The surface this antibody Fv covers on its target, the polynucleotide kinase PNKP phosphatase domain-containing protein from Enterobacterales, is built mainly from two helices, the loops that follow them and the nearby N-terminus. It offers a mix of charged side chains, small hydrophobic patches and exposed backbone.

Target sequence: MQKAIIFDLDGTLANIESRRAYLTNNPKDWEGFFQGIIHDKPNQPVITLYKIIANDKDHKMIIVSGRPDKYKNESIAWLKKHGISYDFLYMRKHGDRRADYLIKREILNGIIAEGIEVTLTIDDRNSVVQMWREHGITCLQCADGDF

Starting antibody: VH: DVQLQESGPSLVKPSQTLSLTCSVTGDIDIDHAWSWIRKFPGNRLEYMGFVNKEGETDYNPSLKSRISITRDTSKNQYYLDLNSVTTEDTATYYCANLQGAYWGQGTLVTVSA VL: DIVLTQSPATLSVTPGNSVSLSCRASQSVYKNLHWYQQKSHESPRLLIKYTDELDSGIPSRFSGSGSGTDFTLSINSVETEDFGMYFCQQLKKFARTFGGGTKLEIK

Co-folded model of the target and the binder:
């Protein structure tokens, strides 16, 4: 059976601290938040782990992101800039406003429906970490995720 | 909208190979893995195995080396071969997607001399 | 294999009343449990995915709960079209075993 490992993007591979200010506005500036993607600093310890795993070639590398797919090109450019290759990239459909864990649960269900075994996930957000673990998947929580 | 249809013989003799075809039509959001499930007299369901889009399979250990599930991507068809059948293999056979959202109507196969 | 034990084997109910059906797993399946309905001469119909996620087009009177080893399908205000067989299936460990079923019948 084909095996895979899932990495989250925001707060996992990418440091989003420079963009958090857009979310302190009232109303929140979501457009500014997502337009700042290209300027994100890499989360180097997580990227190091990613590259070690990818180099082994034992697992498909899947990136799953709550970013709207409207920003797919910016996300791909950022990944290329930091030398991060992947087998699959799944994103939130533009206009889908559901909570992040619901989006990623739907994506997980689609991956499983293709007959792929997800053996490990890396993520930071508490609600999403809980969702992975509720499916019996080991999740490494890489940062504080109360948000 | 996805539709599945099982086809094949309704009667198979003991020691022969049971061969069934699942034909899939309609529009699918993703490439599914496709399963075979059977229902015995007495309402017991048994998951038999699946084949994914790359042709990789996983089988119920109880069926061991008797089972083969294959696919023909050009025809959107999926096949079940069950070797060396006995009367205990009499069941209604269903094809379904791996997650169980789409099922065929089922085909009864009787194994009898 | 993970054994799923459904109880009761048969449940008689008057339409309009509510019922709960039990599925118990021999070891933890976390939330990896589906519920199906099968009426006479029909194929199984997926009702509930992953313990508590209602499948598309399924009436809201159906709901699921539980985790680990103990799971419940609830039907609020049973309707006449709800009578039939109900099966649970675990998806945590291959070969994705099914429970023995509960027959829901009119009282």
């Amino acid at each position: 059976m084909q095996k895979a490992i899932i990495f989250d993007l925001d707060g996992t591979l990418a440091n989003i601290e420079s963009r958090r200010a857009y979310l302190t506005n009232n109303p929140k500036d979501w457009e500014g938040f997502f337009q700042g993607i290209i300027h994100d600093k890499p989360n180097q310890p997580v990227i190091t782990l990613y590259k070690i795993i990818a180099n082994d070639k034992d697992h498909k590398m899947i990136i799953v992101s709550g970013r709207p797919d409207k920003y797919k090109n910016e996300s791909i450019a950022w990944l290329k800039k930091h030398g991060i290759s992947y087998d699959f990239l799944y994103m939130r459909k533009h206009g889908d406003r559901r909570a992040d864990y619901l989006i990623k649960r739907e994506i997980l269900n689609g991956i499983i429906a293709e007959g792929i075994e997800v053996t490990l996930t890396i993520d930071d957000r508490n609600s999403v970490v809980q969702m992975w673990r509720e499916h019996g998947i080991t999740c490494l929580q890489c940062a504080d995720g109360d948000f | 909208d996805v539709q599945l249809q099982e086809s094949g013989p309704s009667l198979v003799k003991p020691s022969q190979t049971l061969s069934l075809t699942c034909s899939v039509t309609g529009d699918i959001d993703i490439d599914h893995a496709w399963s075979w499930i059977r229902k015995f007299p007495g309402n017991r369901l048994e998951y038999m195995g699946f084949v994914n889009k790359e042709g990789e399979t996983d089988y119920n250990p109880s069926l061991k080396s008797r089972i083969s599930i294959t696919r023909d991507t050009s025809k959107n068809q999926y096949y079940l071969d069950l070797n060396s059948v006995t009367t205990e293999d009499t069941a209604t056979y269903y094809c379904a997607n791996l997650q169980g959202a789409y099922w065929g109507q089922g085909t009864l196969v009787t194994v009898s001399a | 294999d993970i054994v799923l034990t459904q109880s009761p084997a048969t449940l008689s109910v008057t339409p309009g009343n509510s019922v709960s059906l039990s599925c118990r797993a021999s070891q933890s399946v976390y939330k990896n449990l589906h519920w199906y309905q099968q009426k006479s001469h029909e194929s199984p119909r997926l009702l509930i995915k992953y313990t508590d996620e209602l499948d598309s087009g399924i009436p809201s009177r159906f709901s699921g709960s539980g985790s680990g080893t103990d799971f419940t399908l609830s039907i609020n205000s049973v309707e006449t079209e709800d009578f039939g067989m109900y099966f649970c299936q675990q998806l945590k460990k291959f070969a994705r075993t099914f429970g023995g079923g509960t027959k829901l019948e009119i009282k």

Antibody residues carry H: for the heavy chain or L: for the light, and are numbered sequentially along each chain, not by an antibody scheme. Residues without a prefix belong to the target. Every structure and outcome here is a computed prediction, untested by experiment.

At the start, the heavy chain covers M1, Q2 and A113 through G115, while the light chain meets R105, N109 and E134 through G136. Each mutant is made from the best design so far, the incumbent, and compared with it.

## Mutant 1

Q: What happens with H:F50W in CDR-H2 and H:L98T in CDR-H3?

A: The mutant ranks worse. In the incumbent, H:F50 rests against M1 and G115, and H:L98 against A113. Tryptophan may crowd the first spot and threonine may underfill the second, but the mutant has no reliable pose to confirm either.

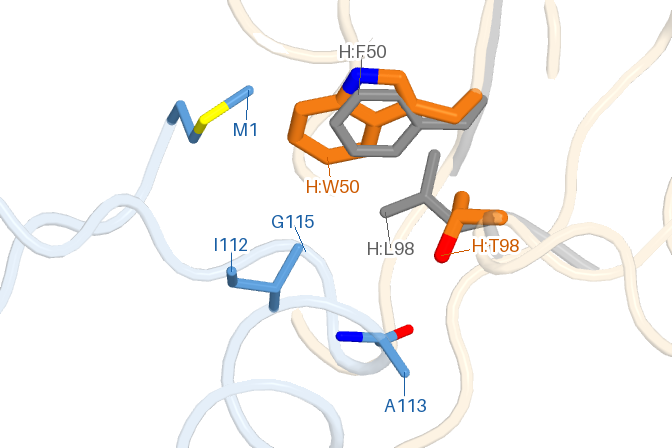
H:F50W and H:L98T overlaid on the incumbent's pose near M1, I112, A113 and G115, with old side chains gray, new ones orange and target residues blue. Here and below, any dashes link polar atoms that lie close in one sampled model; the text goes by what most predictions agree on, which may be fewer bonds.

## Mutant 2

Q: How do two asparagine replacements, H:N52Q and L:N32G, fare?

A: Predicted binding is far weaker. H:N52 in CDR-H2 only grazes E114 and G115, but L:N32 in CDR-L1 lies against H135 and hydrogen-bonds to its backbone. Glycine has no side chain to do that, a plausible cost, although the new binding geometry is uncertain.

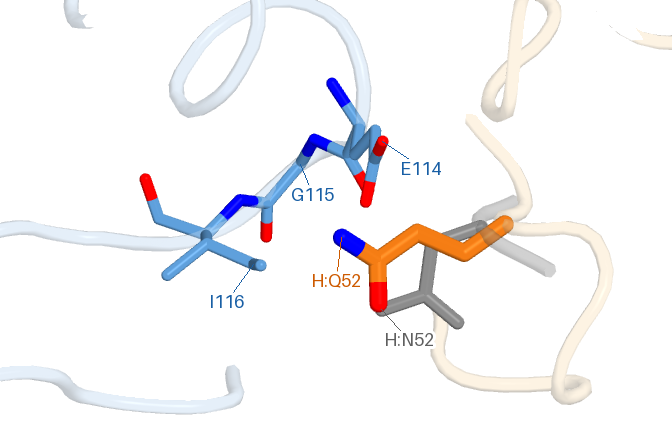
H:N52Q overlaid on the incumbent's pose beside E114, G115 and I116.

## Mutant 3

Q: What about H:Q99V in CDR-H3 with L:E53Y in CDR-L2?

A: This pair ranks worse. H:Q99 originally touches A113, and L:E53 forms a salt bridge with R105. Valine branches close to the backbone, and tyrosine brings a bulky ring to a polar site. Either shape could fit poorly, but the new contacts cannot be assigned with confidence.

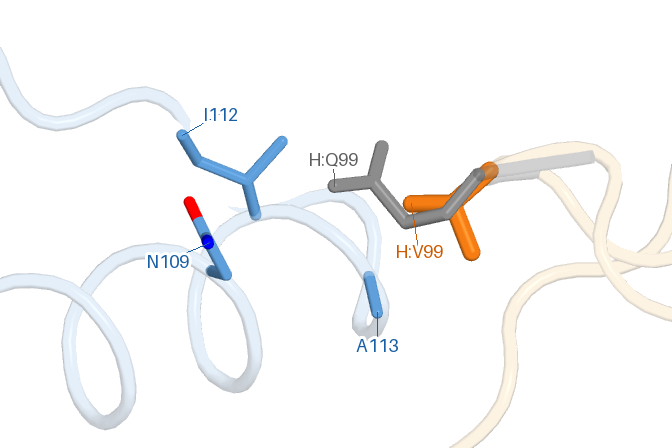
H:Q99V with N109, I112 and A113.

## Mutant 4

Q: What comes of combining H:E56G, L:Y30R and L:N32F?

A: The combination ranks far worse, with no dependable placement on the target. It removes the side chains that hydrogen-bond to the backbone of Q2 (H:E56) and H135 (L:N32), along with the L:Y30 ring lying over H135 and G136. Any of these losses could contribute.

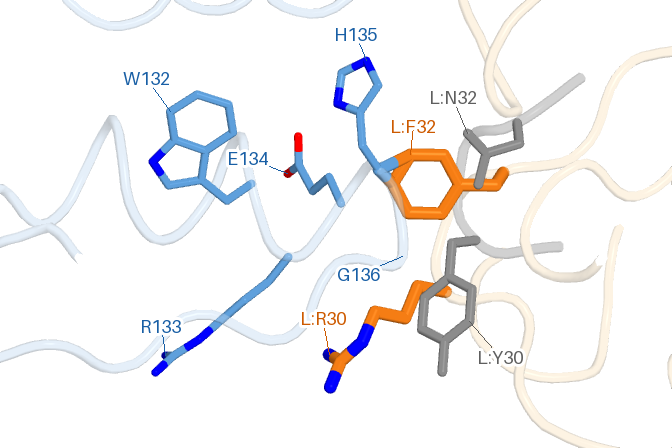
L:N32F and L:Y30R beside the target stretch from W132 to G136.

## Mutant 5

Q: Where do H:L98Y and L:E53L leave the design?

A: Predicted binding is much weaker, and the pose is unsettled. Tyrosine may be too large for the place H:L98 occupies against A113. Meanwhile, leucine in place of L:E53 has no polar group to offer the glutamate's former partner, R105.

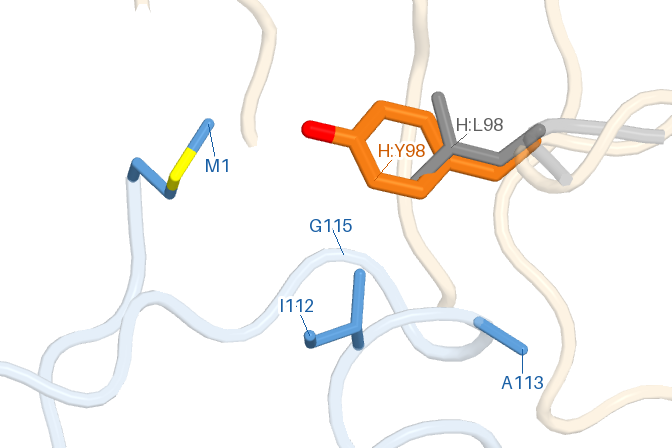
H:L98Y with M1, I112, A113 and G115.

## Mutant 6

Q: What if both CDR3 loops change, through H:Q99Y and L:R96M?

A: The result ranks far worse. In the incumbent, H:Q99 sits against A113 and L:R96 just brushes I112. A ring might not fit so near the helix, or the arginine might support the antibody's own loops. With no trustworthy pose, both remain guesses.

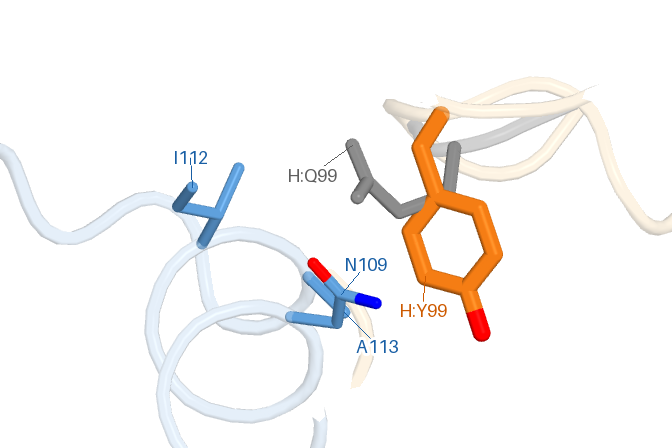
H:Q99Y with N109, I112 and A113.

## Mutant 7

Q: How does the design respond to H:D31N in CDR-H1 and H:E56V in CDR-H2?

A: It ranks better, and this mutant becomes the incumbent. H:V56 gives up the glutamate's hydrogen bond to the Q2 backbone and leans on the hydrophobic M1, while H:E54 picks up a hydrogen bond to Q2. H:D31 skims A113 and E114, whereas H:N31 skims only E114. Removing a negative charge near that glutamate may also help, but the two effects cannot be separated.

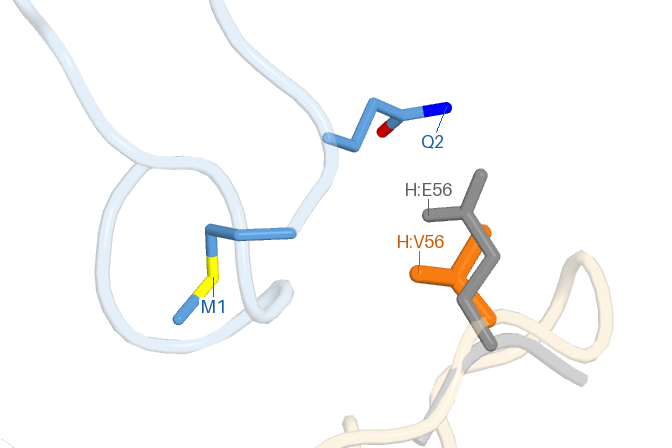
H:E56V with M1 and Q2.

## Mutant 8

Q: What do H:E54L and L:Y50R, one in each CDR2, do?

A: They make predicted binding far weaker, leaving no clear pose. Leucine cannot keep the hydrogen bond from H:E54 to Q2. Arginine replaces the L:Y50 ring against N109 with a flexible positive side chain, which nearby R105 might repel.

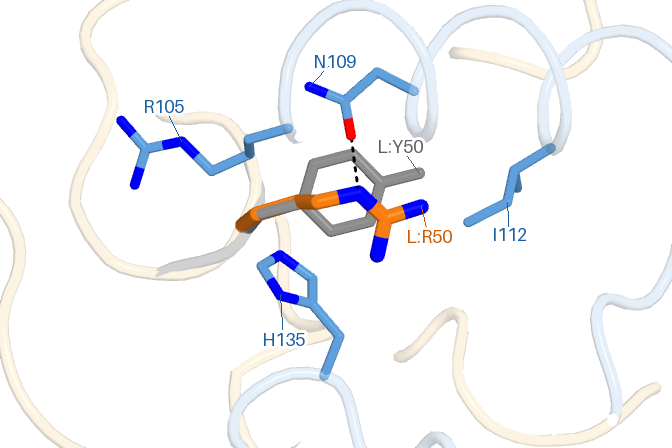
L:Y50R with R105, N109, I112 and H135.

## Mutant 9

Q: And H:D58G together with L:N32R?

A: This mutant ranks far worse and cannot be placed reliably. H:D58 has only a glancing contact with M1 in the incumbent, whereas L:N32 hydrogen-bonds to the H135 backbone. Glycine, phenylalanine and arginine at L:32 have all accompanied large drops, suggesting that a compact amide suits the spot, though each came with other mutations.

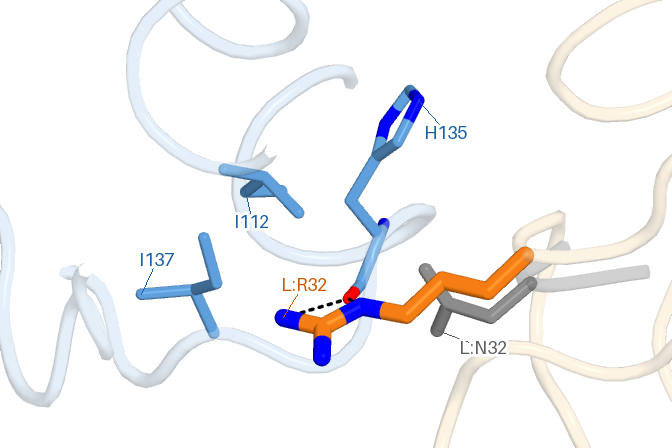
L:N32R with I112, H135 and I137.

## Mutant 10

Q: What is the effect of H:F50Y and L:E53D?

A: Predicted binding is weaker. H:Y50 stays against G115 and adds a hydrogen bond to its backbone, but loses the phenylalanine's contact with M1. In the incumbent, L:E53 lies along R105, forms a salt bridge with it and hydrogen-bonds to N109. L:D53 holds none of these steadily. Aspartate has the same charge but is one carbon shorter, so reach seems to matter.

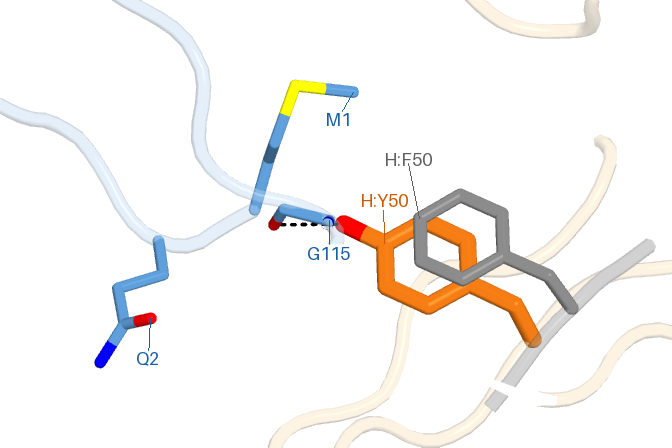
H:F50Y with M1, Q2 and G115.

## Mutant 11

Q: How does H:F50Y do alongside H:N52L and H:L98I?

A: The trio ranks far worse, and its contacts are uncertain. It alters the ring against M1 and G115, puts a hydrophobic residue at the polar fringe of Q2 and E114, and moves the branch point of the side chain against A113. Poorer fit over several spots is plausible, but no single culprit stands out.

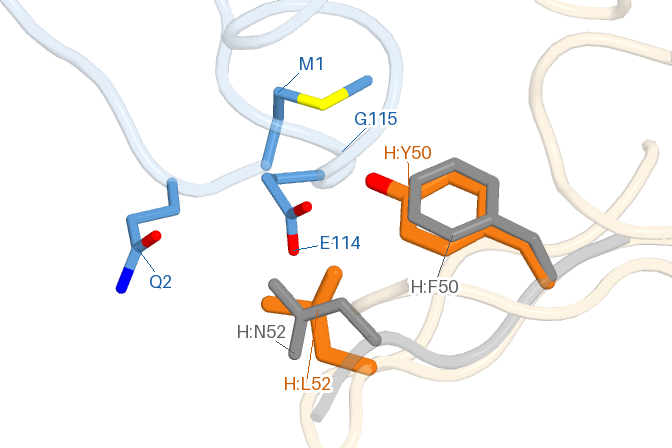
H:F50Y and H:N52L overlaid on the incumbent's pose near M1, Q2, E114 and G115.

## Mutant 12

Q: What follows from H:Q99A, L:K31L and L:E53Q?

A: Predicted binding is stronger, and all three carry forward. L:Q53 loses the salt bridge but still lies along R105 and hydrogen-bonds to N109, suggesting that length and a polar tip count for more than charge.

In CDR-L1, L:L31 retains the backbone-to-backbone hydrogen bond with E134 and adds packing against E134 and H135. H:A99, like the glutamine in the incumbent, hardly meets A113. Elsewhere, L:Y50 gains contact with I112. The credit belongs to the set.

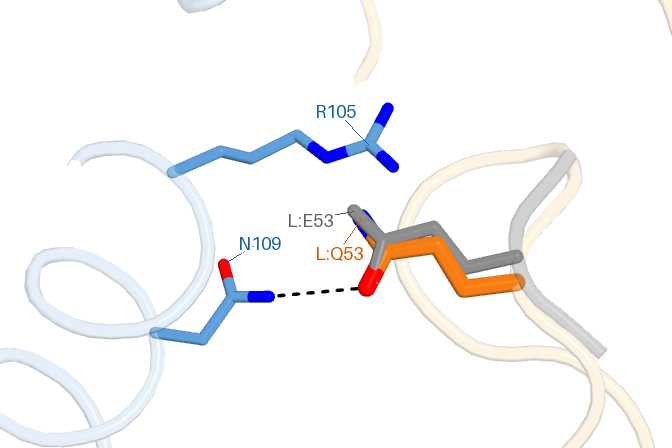
L:E53Q with R105 and N109.

## Mutant 13

Q: What happens when CDR-L2 takes L:Y50H and L:D52Y?

A: The design ranks worse despite new hydrogen bonds. L:H50 stays against N109 and bonds to it, and L:Y52 bonds to R105, which the aspartate only grazed. However, the smaller histidine loses the tyrosine's contact with I112. That hydrophobic packing may be worth more than polar bonds that compete with water.

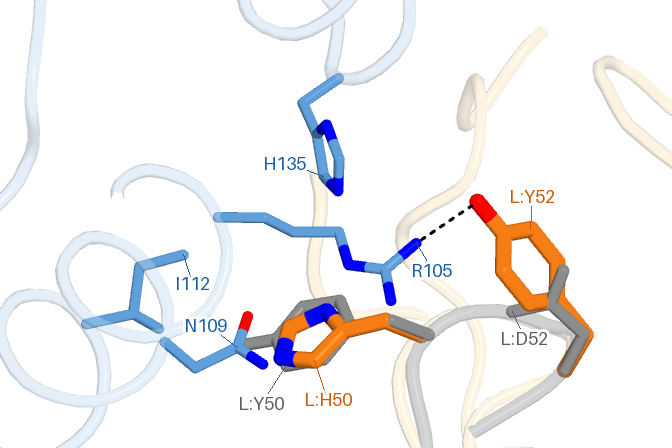
L:Y50H and L:D52Y with R105, N109, I112 and H135.

## Mutant 14

Q: How do L:L91I and L:F94Y in CDR-L3 compare with the incumbent?

A: The pair ranks better and is kept. Neither old side chain touches the target consistently. Now L:I91 just reaches I112 and L:Y94 settles against M1, while H:N31 packs against E114 and L:Y50 against H135. These modest changes may seat the whole interface more snugly.

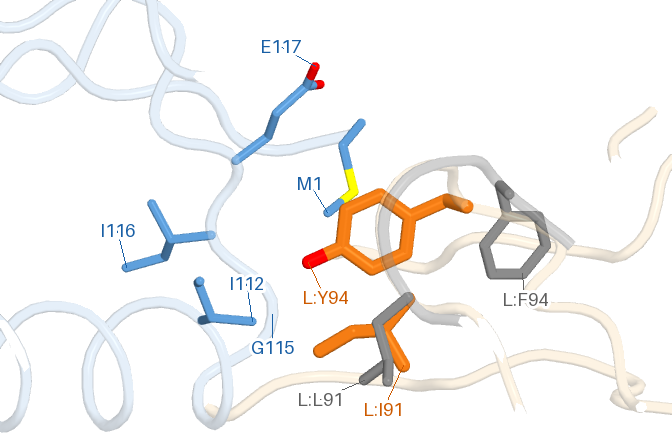
L:F94Y and L:L91I with M1, I112, G115, I116 and E117.

## Mutant 15

Q: What about H:D58N in CDR-H2 with L:A95P in CDR-L3?

A: Predicted binding is stronger, making this the incumbent. H:N58 touches M1 just as the aspartate does, and neither alanine nor proline at L:95 has a lasting target contact. H:L98 regains its packing against A113, but the contacts otherwise explain little. Proline restricts the backbone and might steady the loop.

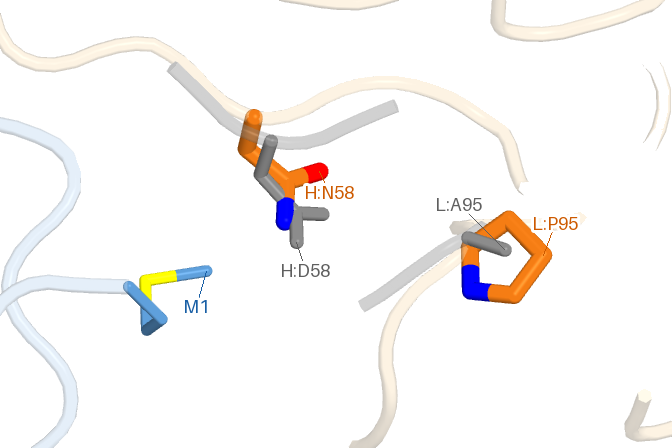
H:D58N and L:A95P with M1.

## Mutant 16

Q: Where does a mutant with H:N31F and L:Y50L land?

A: It ranks far worse. H:F31 loses the asparagine's faint contact with E114. L:L50 keeps N109 and H135 and bonds to R105 through its own backbone, but no longer reaches I112.

The changes also spread. L:L31 gains packing against H135 and L:D52 a salt bridge with R105, while the H:K53 salt bridge to E114 and the L:Q53 hydrogen bond to N109 disappear. The lost contacts appear to matter more than their replacements.

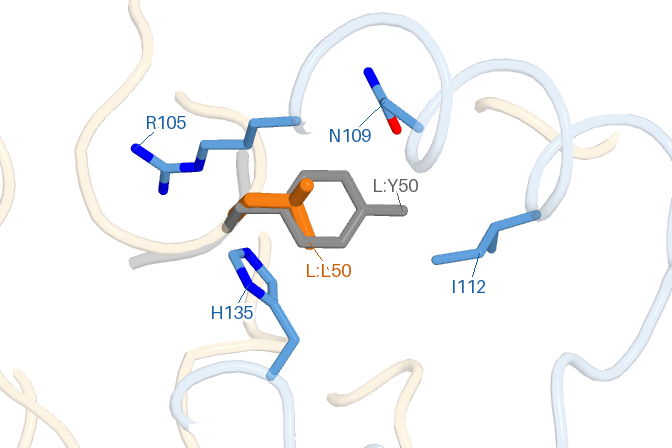
L:Y50L with R105, N109, I112 and H135.

## Mutant 17

Q: What do H:N58R and L:Y30F bring?

A: Predicted binding is weaker. H:R58 keeps M1 and adds a salt bridge with E117, and L:F30 keeps H135 and G136 while adding E134. Elsewhere, though, H:K53 loses its salt bridge with E114, H:L98 comes off A113 and L:Y94 comes off M1. The local gains may come at the price of shifting the antibody on the target.

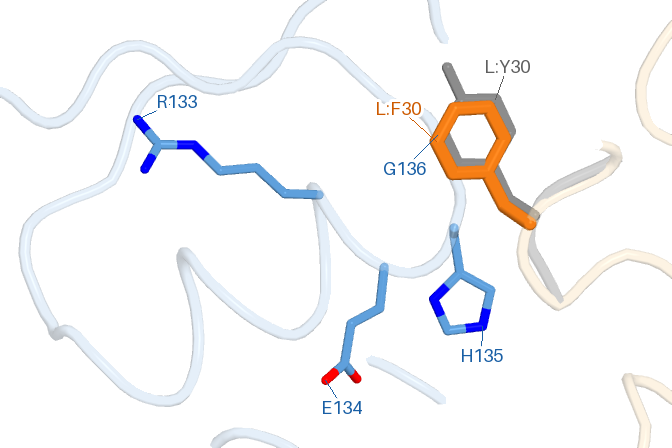
L:Y30F with R133, E134, H135 and G136.

## The design and its target

The best design is mutant 15, which ranks far better than the start and has a confidently predicted interface. It carries H:D31N, H:E56V, H:D58N, H:Q99A, L:K31L, L:E53Q, L:L91I, L:F94Y and L:A95P.

Final antibody: VH: DVQLQESGPSLVKPSQTLSLTCSVTGDIDINHAWSWIRKFPGNRLEYMGFVNKEGVTNYNPSLKSRISITRDTSKNQYYLDLNSVTTEDTATYYCANLAGAYWGQGTLVTVSA VL: DIVLTQSPATLSVTPGNSVSLSCRASQSVYLNLHWYQQKSHESPRLLIKYTDQLDSGIPSRFSGSGSGTDFTLSINSVETEDFGMYFCQQIKKYPRTFGGGTKLEIK

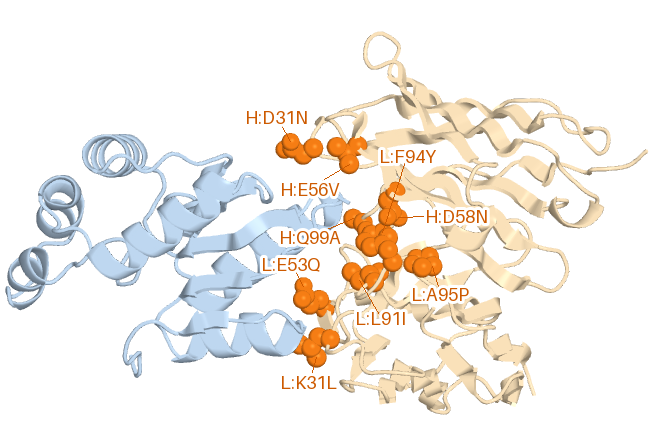
The final complex, with the target pale blue, the antibody pale orange and side chains that differ from the start as orange spheres.

Because every mutant combines mutations, preferences at single positions are inferences. Around M1, A113 and G115, the predictions favor close packing from the rings of H:F50 and L:Y94, the leucine H:L98 and the neutral amide H:N58. Beside that patch they favor polar partners: H:N52 and H:E54 hydrogen-bonding to Q2, and the positive H:K53 pairing with E114.

On the light chain, they favor a tyrosine at L:50 spanning N109, I112 and H135, and a polar side chain at L:53 long enough to reach R105 and N109, with no charge required. The exposed backbone of E134, H135 and G136 takes hydrogen bonds from the L:L31 backbone, L:N32 and L:K92, with the L:Y30 ring packed alongside.

The predictions argue against replacing L:N32, L:Y50, H:F50 or H:L98, shortening L:53, or putting a ring or a beta-branched residue at H:99. They also disfavor adding a hydrogen bond or salt bridge at the expense of the packing on M1, I112 and A113 or the salt bridge to E114.